The starting design is a 125-residue nanobody that sits against the helices of an Hpt domain-containing protein from Arthrobacter agilis. Nothing here is measured: every structure and every outcome is a computed prediction.

Target sequence: MTRPEHGTRQPTLVDLGVLETLESHLDDARAAHAFVLDYIEGFAERFLRLNVALGDRDLPAAHDAALSLRSSSSMAGAPRLAAHAARLEDAITHGDLQASRQALALIGPCGLETVSELRSLYLNRVLQGSV

Starting nanobody: EVQLVESGGGLVQPGGSLRLSCAASGVTSSINVMGWFRQAPGKGREFVATHSSSYSSARTNYADSVKGRFTISRDNAGNSVYLQMNSLRAEDTAVYYCLFLEFLGGDPPTFELYWGQGTQVTVSS

Predicted structure:
């Protein structure tokens, strides 16, 4: 229990600075809000389809789904989930099914925590108008 | 433990309609996805439609091959999902599987994925 984690650094769960940048790039805070809402509400379906693709050993579909999750997570300010998706992408590319399932097992819980944190820290504050 | 009971399959003429039902029991979480995949003889399993339920809204998604012909819906209690299939074609012939993914609370949170036994849909003249 007291052994330090060897050489591992975990990205933050949610990075609000990324979301500030997204608002600037879209030149519309409501557009950024809509993107994040869609990302949040789409996660469970994405995770289901990723599970099915990997379970069926449809590796091209699983790779495409993992890449999509990494990309959208990076844009939505979810660097920890993006890192897990990147690990899955890499494992699939190397044909390492055990590593792929290990990475997938982390994506589910991390994604649920990510969705909750984005909703509470970003969407709820934006909807309340910076109260 | 979630259990899924599928019904509504059968034999139908091209252009006809069928309505599939899937009832889930033992559900413990309000964050879940229900949906349908299908498998034709000699082919891999193919996505058809999903209905996800989350905190604030429901979302649907469809395979391109069924958009405009199939409609997924869920009852008010959220424990049953339906697939209305209209304008059926020979290529819709397959075993249709209901599936259910739920996220369970806890620290860390977990998830479970369940499959139904499948129901046969046959579109033949």
């Amino acid at each position: 229990m007291t052994r330090p984690e060897h050489g591992t650094r975990q990205p933050t769960l949610v990075d609000l600075g990324v979301l500030e940048t997204l608002e600037s790039h879209l030149d519309d805070a409501r557009a950024a809000h809509a993107f994040v809402l869609d990302y949040i509400e789409g996660f469970a379906e994405r995770f289901l389809r990723l599970n099915v693709a990997l379970g069926d050993r449809d590796l091209p579909a699983a790779h495409d789904a993992a890449l999509s999750l990494r990309s959208s997570s990076s844009m939505a300010g979810a660097p920890r989930l993006a890192a897990h998706a990147a690990r899955l992408e890499d494992a699939i590319t190397h044909g390492d099914l055990q590593a792929s399932r290990q990475a997938l097992a982390l994506i589910g819980p991390c994604g649920l925590e990510t969705v909750s944190e984005l909703r509470s820290l970003y969407l709820n504050r934006v909807l309340q108008g910076s109260v | 433990e979630v259990q899924l009971v599928e019904s509504g399959g059968g034999l139908v003429q091209p252009g006809g309609s069928l309505r599939l039902s899937c009832a889930a029991s033992g559900v413990t979480s309000s964050i879940n996805v229900m949906g349908w995949f299908r498998q034709a003889p000699g082919k891999g399993r193919e996505f058809v439609a999903t209905h996800s339920s989350s905190y604030s809204s429901a979302r649907t998604n469809y395979a391109d091959s069924v958009k405009g012909r199939f409609t997924i819906s869920r009852d008010n209690a959220g424990n049953s999902v339906y697939l209305q299939m209209n304008s059926l074609r020979a290529e819709d012939t397959a075993v249709y599987y209901c599936l259910f993914l739920e996220f369970l609370g806890g620290d860390p949170p977990t998830f479970e994925l369940y499959w139904g036994q499948g129901t046969q849909v046959t579109v033949s003249s």

Residues are numbered sequentially along each chain, not by an antibody scheme. The nanobody's CDR3, helped by CDR1 and the framework, covers a hydrophobic patch around target F47, L48 and L112. CDR2 faces the acidic target residues D38, E41 and E45, while framework R45 forms a salt bridge with target D56. All edits are to the nanobody, and each mutant is built on and compared with the baseline, the best design so far.

What happens with T50D+R59H+L99R? In CDR2, T50 rests against target E45 and R59 forms salt bridges with target D38 and E41. In CDR3, L99 touches target L48.

Prediction: The mutant is predicted to be strongly deleterious, and no reliable pose emerges. An acid beside an acid, lost salt bridges and a charge against leucine could each contribute.

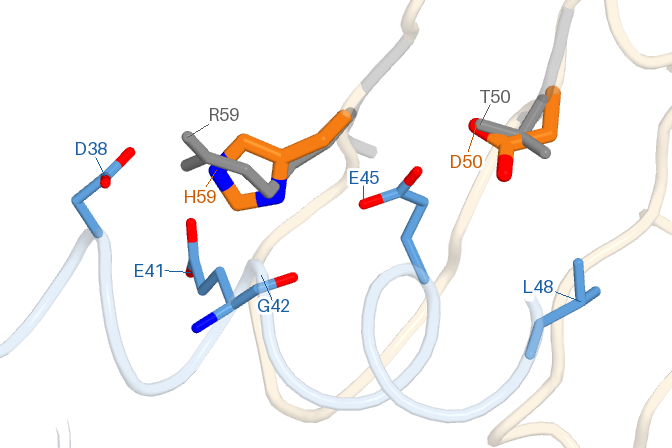
R59H and T50D, laid onto the baseline pose near target D38, E41 and E45, with old side chains gray, new ones orange and target residues blue. The close-ups each come from a single predicted structure, whose polar contacts are dashed; some don't hold up in repeat predictions, and the text doesn't count them.

How does S52L+S57Y fare? Both serines are in CDR2, where S52 grazes target E41 and S57 hydrogen-bonds to it.

Prediction: Predicted affinity falls sharply, and the nanobody has no dependable placement. Two bulky side chains may crowd this polar spot, though their effects cannot be separated.

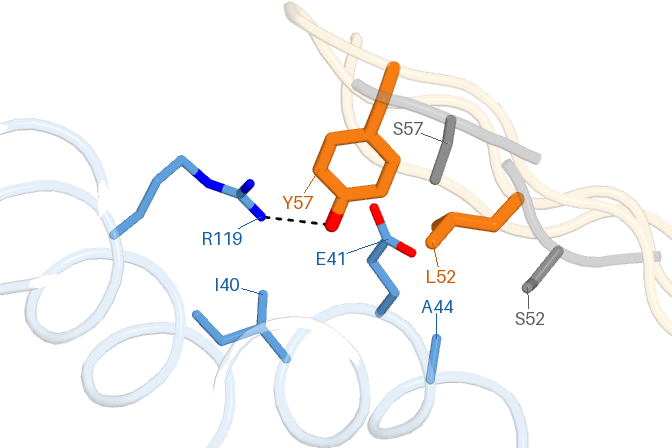
S57Y and S52L near target I40, E41 and A44.

What does Y55K+S56A do? In CDR2, Y55 lies against target R119 and S56 hydrogen-bonds to target E41.

Prediction: Predicted binding is essentially unchanged. Neither new residue holds a steady contact, which suggests that the original two contribute little in this setting.

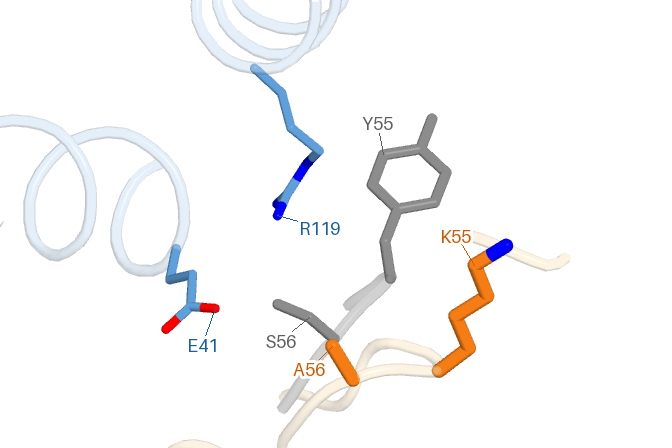
Y55K and S56A with target E41 and R119.

What about L99K alone, which replaces the CDR3 leucine resting on target L48?

Prediction: This edit is predicted to impair binding. The lysine still reaches target L48 and adds V52, but neither can pair with its charge, which is probably costly to bury.

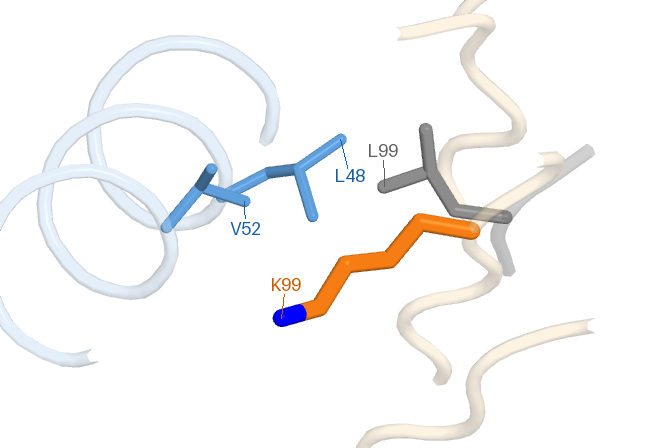
L99K beside target L48 and V52.

And R59G, which removes the side chain that pairs with target D38 and E41?

Prediction: Predicted binding is greatly reduced, with no trustworthy pose. A single edit is responsible, so the arginine looks like an anchor on the acidic patch, although glycine may also loosen the backbone.

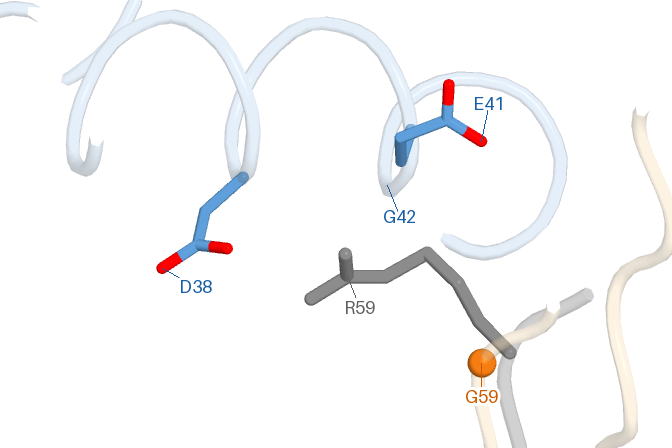
R59G with target D38, E41 and G42.

What follows from P109L+L113M in CDR3? The nanobody's P109 sits against target P109, L112 and E113, while its L113 only brushes target N51 and V52.

Prediction: The pair is predicted to diminish binding severely, and the complex cannot be modelled with confidence. Both positions stay hydrophobic, and the contacts offer no clear explanation.

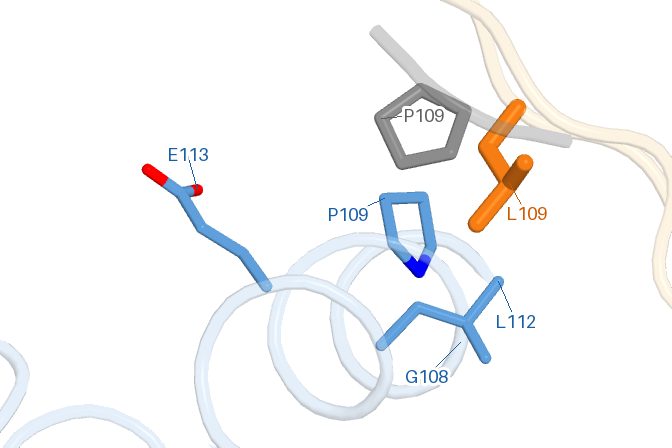
P109L near target P109, L112 and E113.

What if S57D replaces a serine that hydrogen-bonds to target E41?

Prediction: The edit is predicted to be neutral. The aspartate only grazes E41, so the hydrogen bond seems dispensable. Elsewhere, nanobody D107 is no longer close to the like charge of target E113.

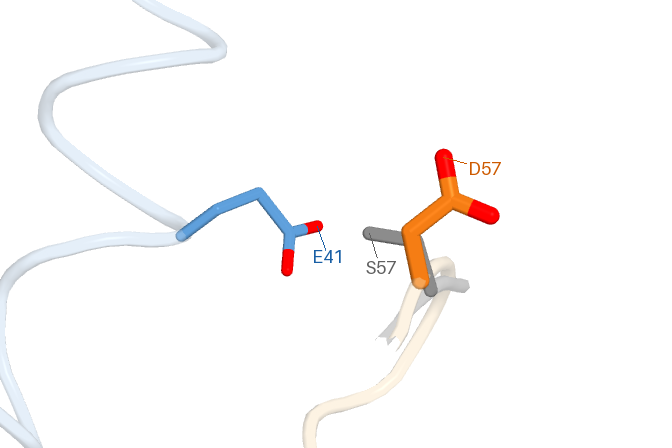
S57D beside target E41.

How does S54T+R59S compare? In CDR2, S54 lightly touches target E41, and R59 makes its salt bridges with target D38 and E41.

Prediction: Predicted affinity falls. T54 skims target A44 and R119, while S59 hardly reaches E41. Given R59G, the missing salt bridges are the likelier cause, though the threonine may share the blame.

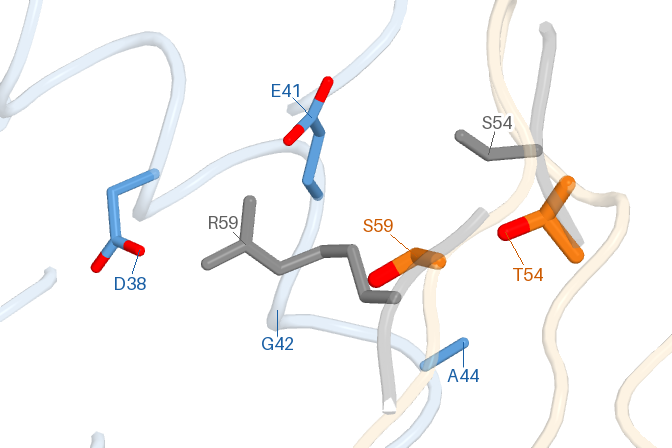
R59S and S54T near target D38, E41 and A44.

What comes of T50A+L99F+L104H? T50 contacts target E45, L99 contacts target L48, and the nanobody's L104 in CDR3 has no steady partner.

Prediction: This mutant is predicted to impair binding heavily, leaving the pose uncertain. Phenylalanine keeps position 99 hydrophobic but may be too bulky; either of the other edits could also be responsible.

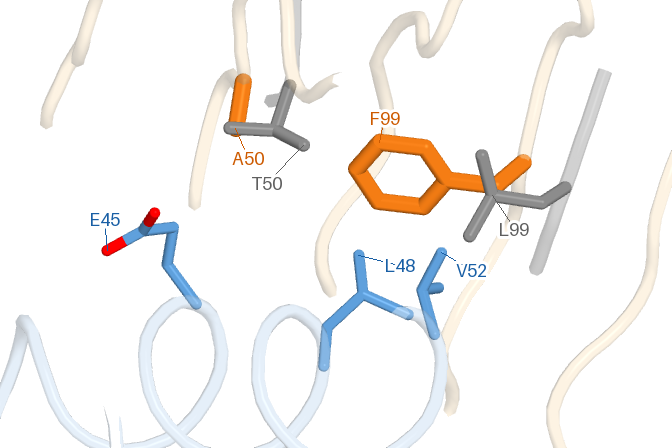
L99F and T50A with target E45, L48 and V52.

What happens when R59Y sets an aromatic ring where arginine pairs with target D38 and E41?

Prediction: The edit is predicted to be deleterious. Tyrosine lies against target E41 and G42 but forms no salt bridge. Every replacement at 59 points the same way: filling the space apparently cannot substitute for arginine's positive charge.

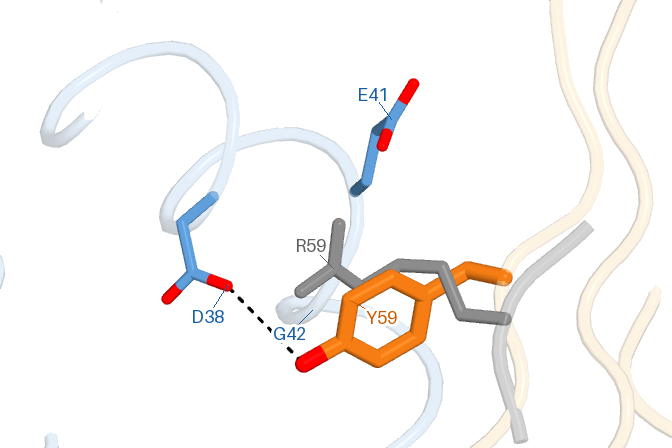
R59Y near target D38, E41 and G42.

What does G105V+P109I do in CDR3? G105 makes no steady contact, and the nanobody's P109 touches target P109, L112 and E113.

Prediction: Predicted binding is improved, and both edits enter the baseline. I109 rests on target P109 and L112, and V105 grazes L112. Branched hydrophobic side chains may suit this surface, but neither edit is isolated, and the contrast with P109L+L113M remains unexplained. Nanobody D107 also loses its proximity to target E113, though that happens in S57D and R59Y without any predicted gain.

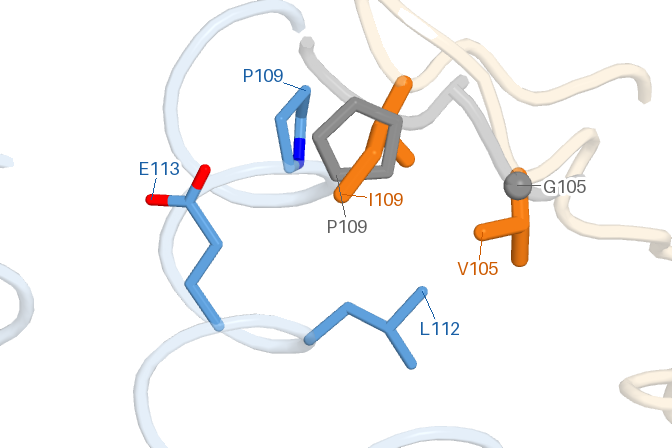
P109I and G105V beside target P109, L112 and E113.

Where does Y55T+L99R+F111L lead? Y55 touches target R119, L99 touches target L48, and F111 in CDR3 nestles among target F47, A105, G108 and P109.

Prediction: Predicted affinity drops steeply, with no convincing pose. Arginine at 99 plausibly shares the problem of L99K, and shrinking F111 may leave a gap, but the three edits are not told apart.

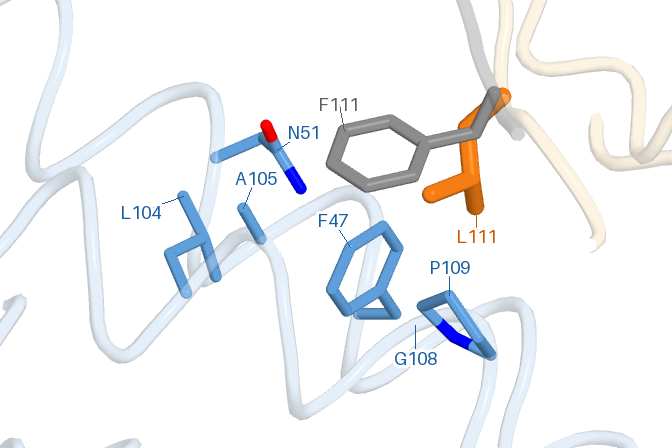
F111L with target F47, A105, G108 and P109.

And Y55F, which takes just the hydroxyl off the ring lying against target R119?

Prediction: The edit is predicted to boost binding and joins the baseline. The ring keeps R119 and adds target I40, V115 and S116. Without the hydroxyl it probably settles more easily onto this partly hydrophobic surface, making contacts that neither tyrosine nor lysine provides.

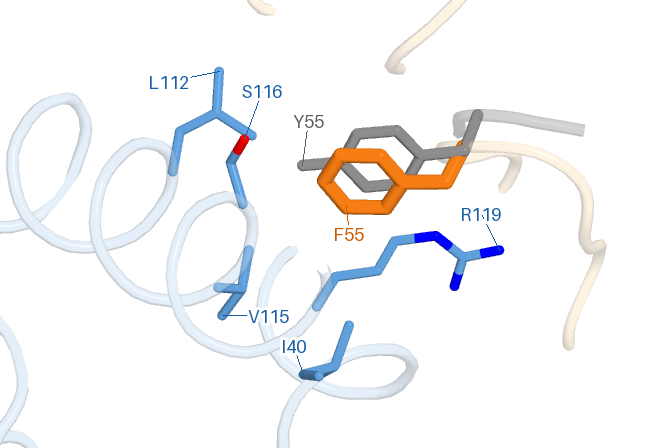
Y55F among target I40, V115, S116 and R119.

What is the effect of S52A+F111M+L113K? S52 grazes target E41, F111 sits among target F47, A105, G108 and P109, and L113 brushes target N51.

Prediction: Predicted binding is much reduced, and no pose is reliable. Both mutants lacking the ring at 111 fare badly, hinting that it matters, although each carries other edits.

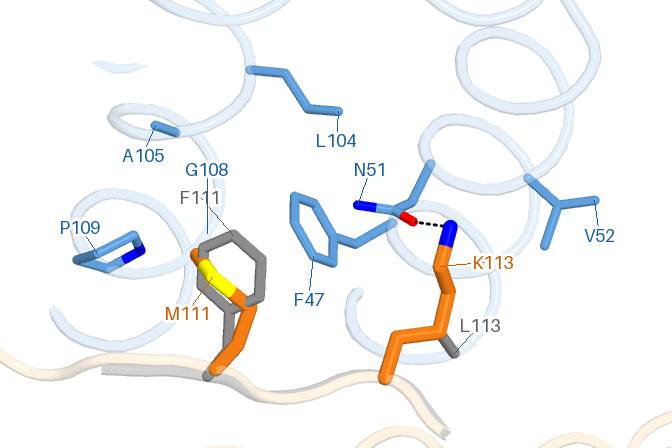
F111M and L113K near target F47, N51 and P109.

What about S54L, at a CDR2 position that currently has no steady contact?

Prediction: Predicted affinity stays about level. The leucine skims target I40, E41, A44, L112 and V115, perhaps too lightly to count. The baseline keeps its serine.

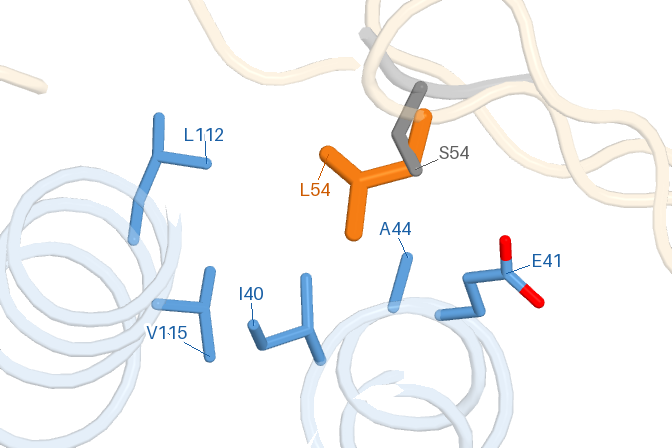
S54L near target I40, E41, A44, L112 and V115.

How does S54L+S56G+F103W fare? S54 has no steady partner, S56 now grazes target R119, and F103 in CDR3 lies against target A44, F47, G108 and L112.

Prediction: The combination is predicted to be beneficial, and all three edits pass into the baseline. W103 contacts target F43, A44, F47 and L112 and hydrogen-bonds to the backbone of target G108, which phenylalanine's ring cannot do. L54 touches the target only lightly, G56 has no steady contact, and framework F37 gains target R49. With S54L neutral alone, the tryptophan is a plausible source of the gain, but it is not separated from S56G.

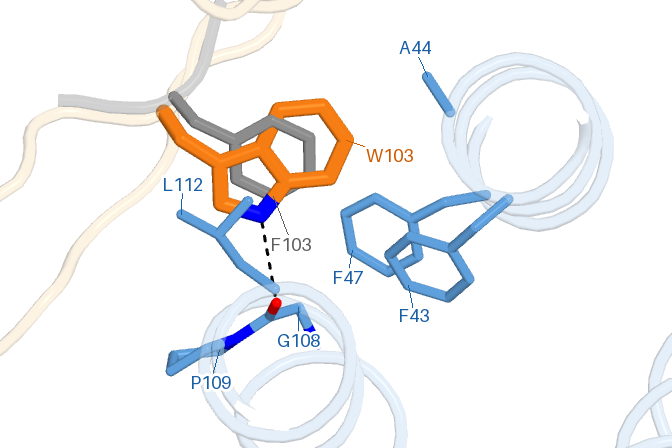
F103W among target F43, A44, F47, G108 and L112.

What does T50Y do in place of the threonine resting on target E45?

Prediction: The edit is predicted to diminish binding. Tyrosine keeps the contact and even adds a hydrogen bond to E45, so the contacts do not explain the result. The large ring may be awkward to accommodate.

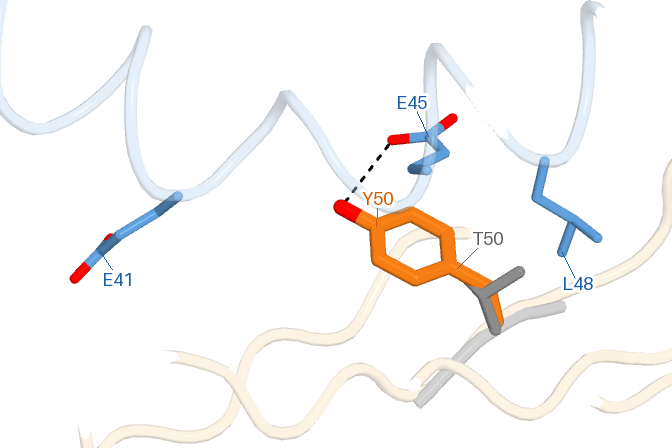
T50Y with target E41, E45 and L48.

What happens with V33I+I109M+L113F? V33 in CDR1 touches target A44 and L48, I109 now contacts target P109, L112 and E113, and L113 brushes target L48 and N51.

Prediction: Predicted binding is reduced. I33 adds target E45 and F113 presses more closely on target L48 and N51, while M109 loses target E113. Nanobody R59 gains a salt bridge with target E41 but loses a hydrogen bond to the backbone of target D38. The added bulk may shift the fit, though no single edit can be blamed.

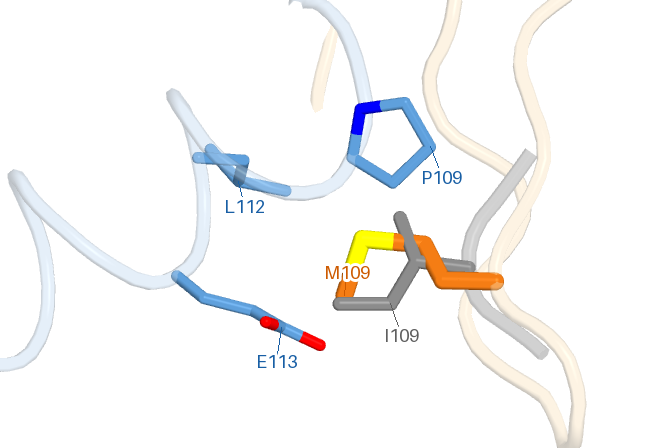
I109M beside target P109, L112 and E113.

The best design overall carries S54L+Y55F+S56G+F103W+G105V+P109I. Its predicted binding is far better than that of the starting design, and its interface is modelled with confidence.

Final nanobody: EVQLVESGGGLVQPGGSLRLSCAASGVTSSINVMGWFRQAPGKGREFVATHSSLFGSARTNYADSVKGRFTISRDNAGNSVYLQMNSLRAEDTAVYYCLFLEWLVGDPITFELYWGQGTQVTVSS

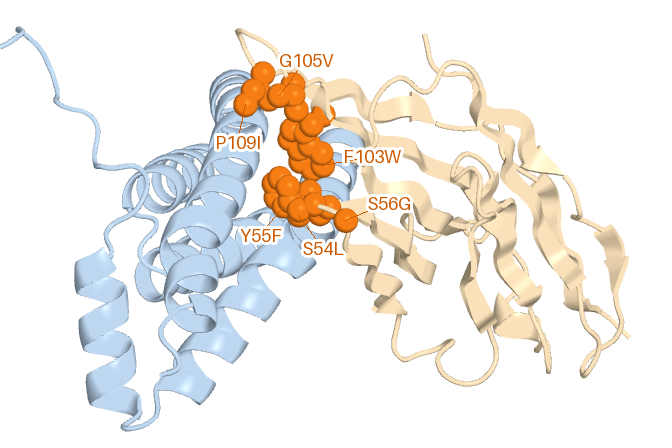
The whole final complex, with the target pale blue, the nanobody pale orange and side chains that differ from the start as orange spheres.

For this target, the predictions favor broad hydrophobic coverage with well-placed charge at its edges. Nanobody V33, F37, L99 and L101 cover target L48, while W103, I109 and F111 span the surface around target F47, G108, P109 and L112, with the tryptophan also supplying a backbone hydrogen bond. At nanobody position 55, phenylalanine is preferred to tyrosine against target V115, S116 and R119. The acidic patch at target D38 and E41 calls for arginine at position 59. Framework R45 and N61 meet target D56 and E45, though neither is tested by an edit.

The predictions argue against replacing the nanobody's R59, putting a charge at its position 99 or placing tyrosine at 50. Less certainly, they discourage losing the ring at 111 or adding bulk at 52 and 57 together. The serine hydrogen bonds to target E41 appear expendable, and extra contacts alone do not ensure better predicted binding.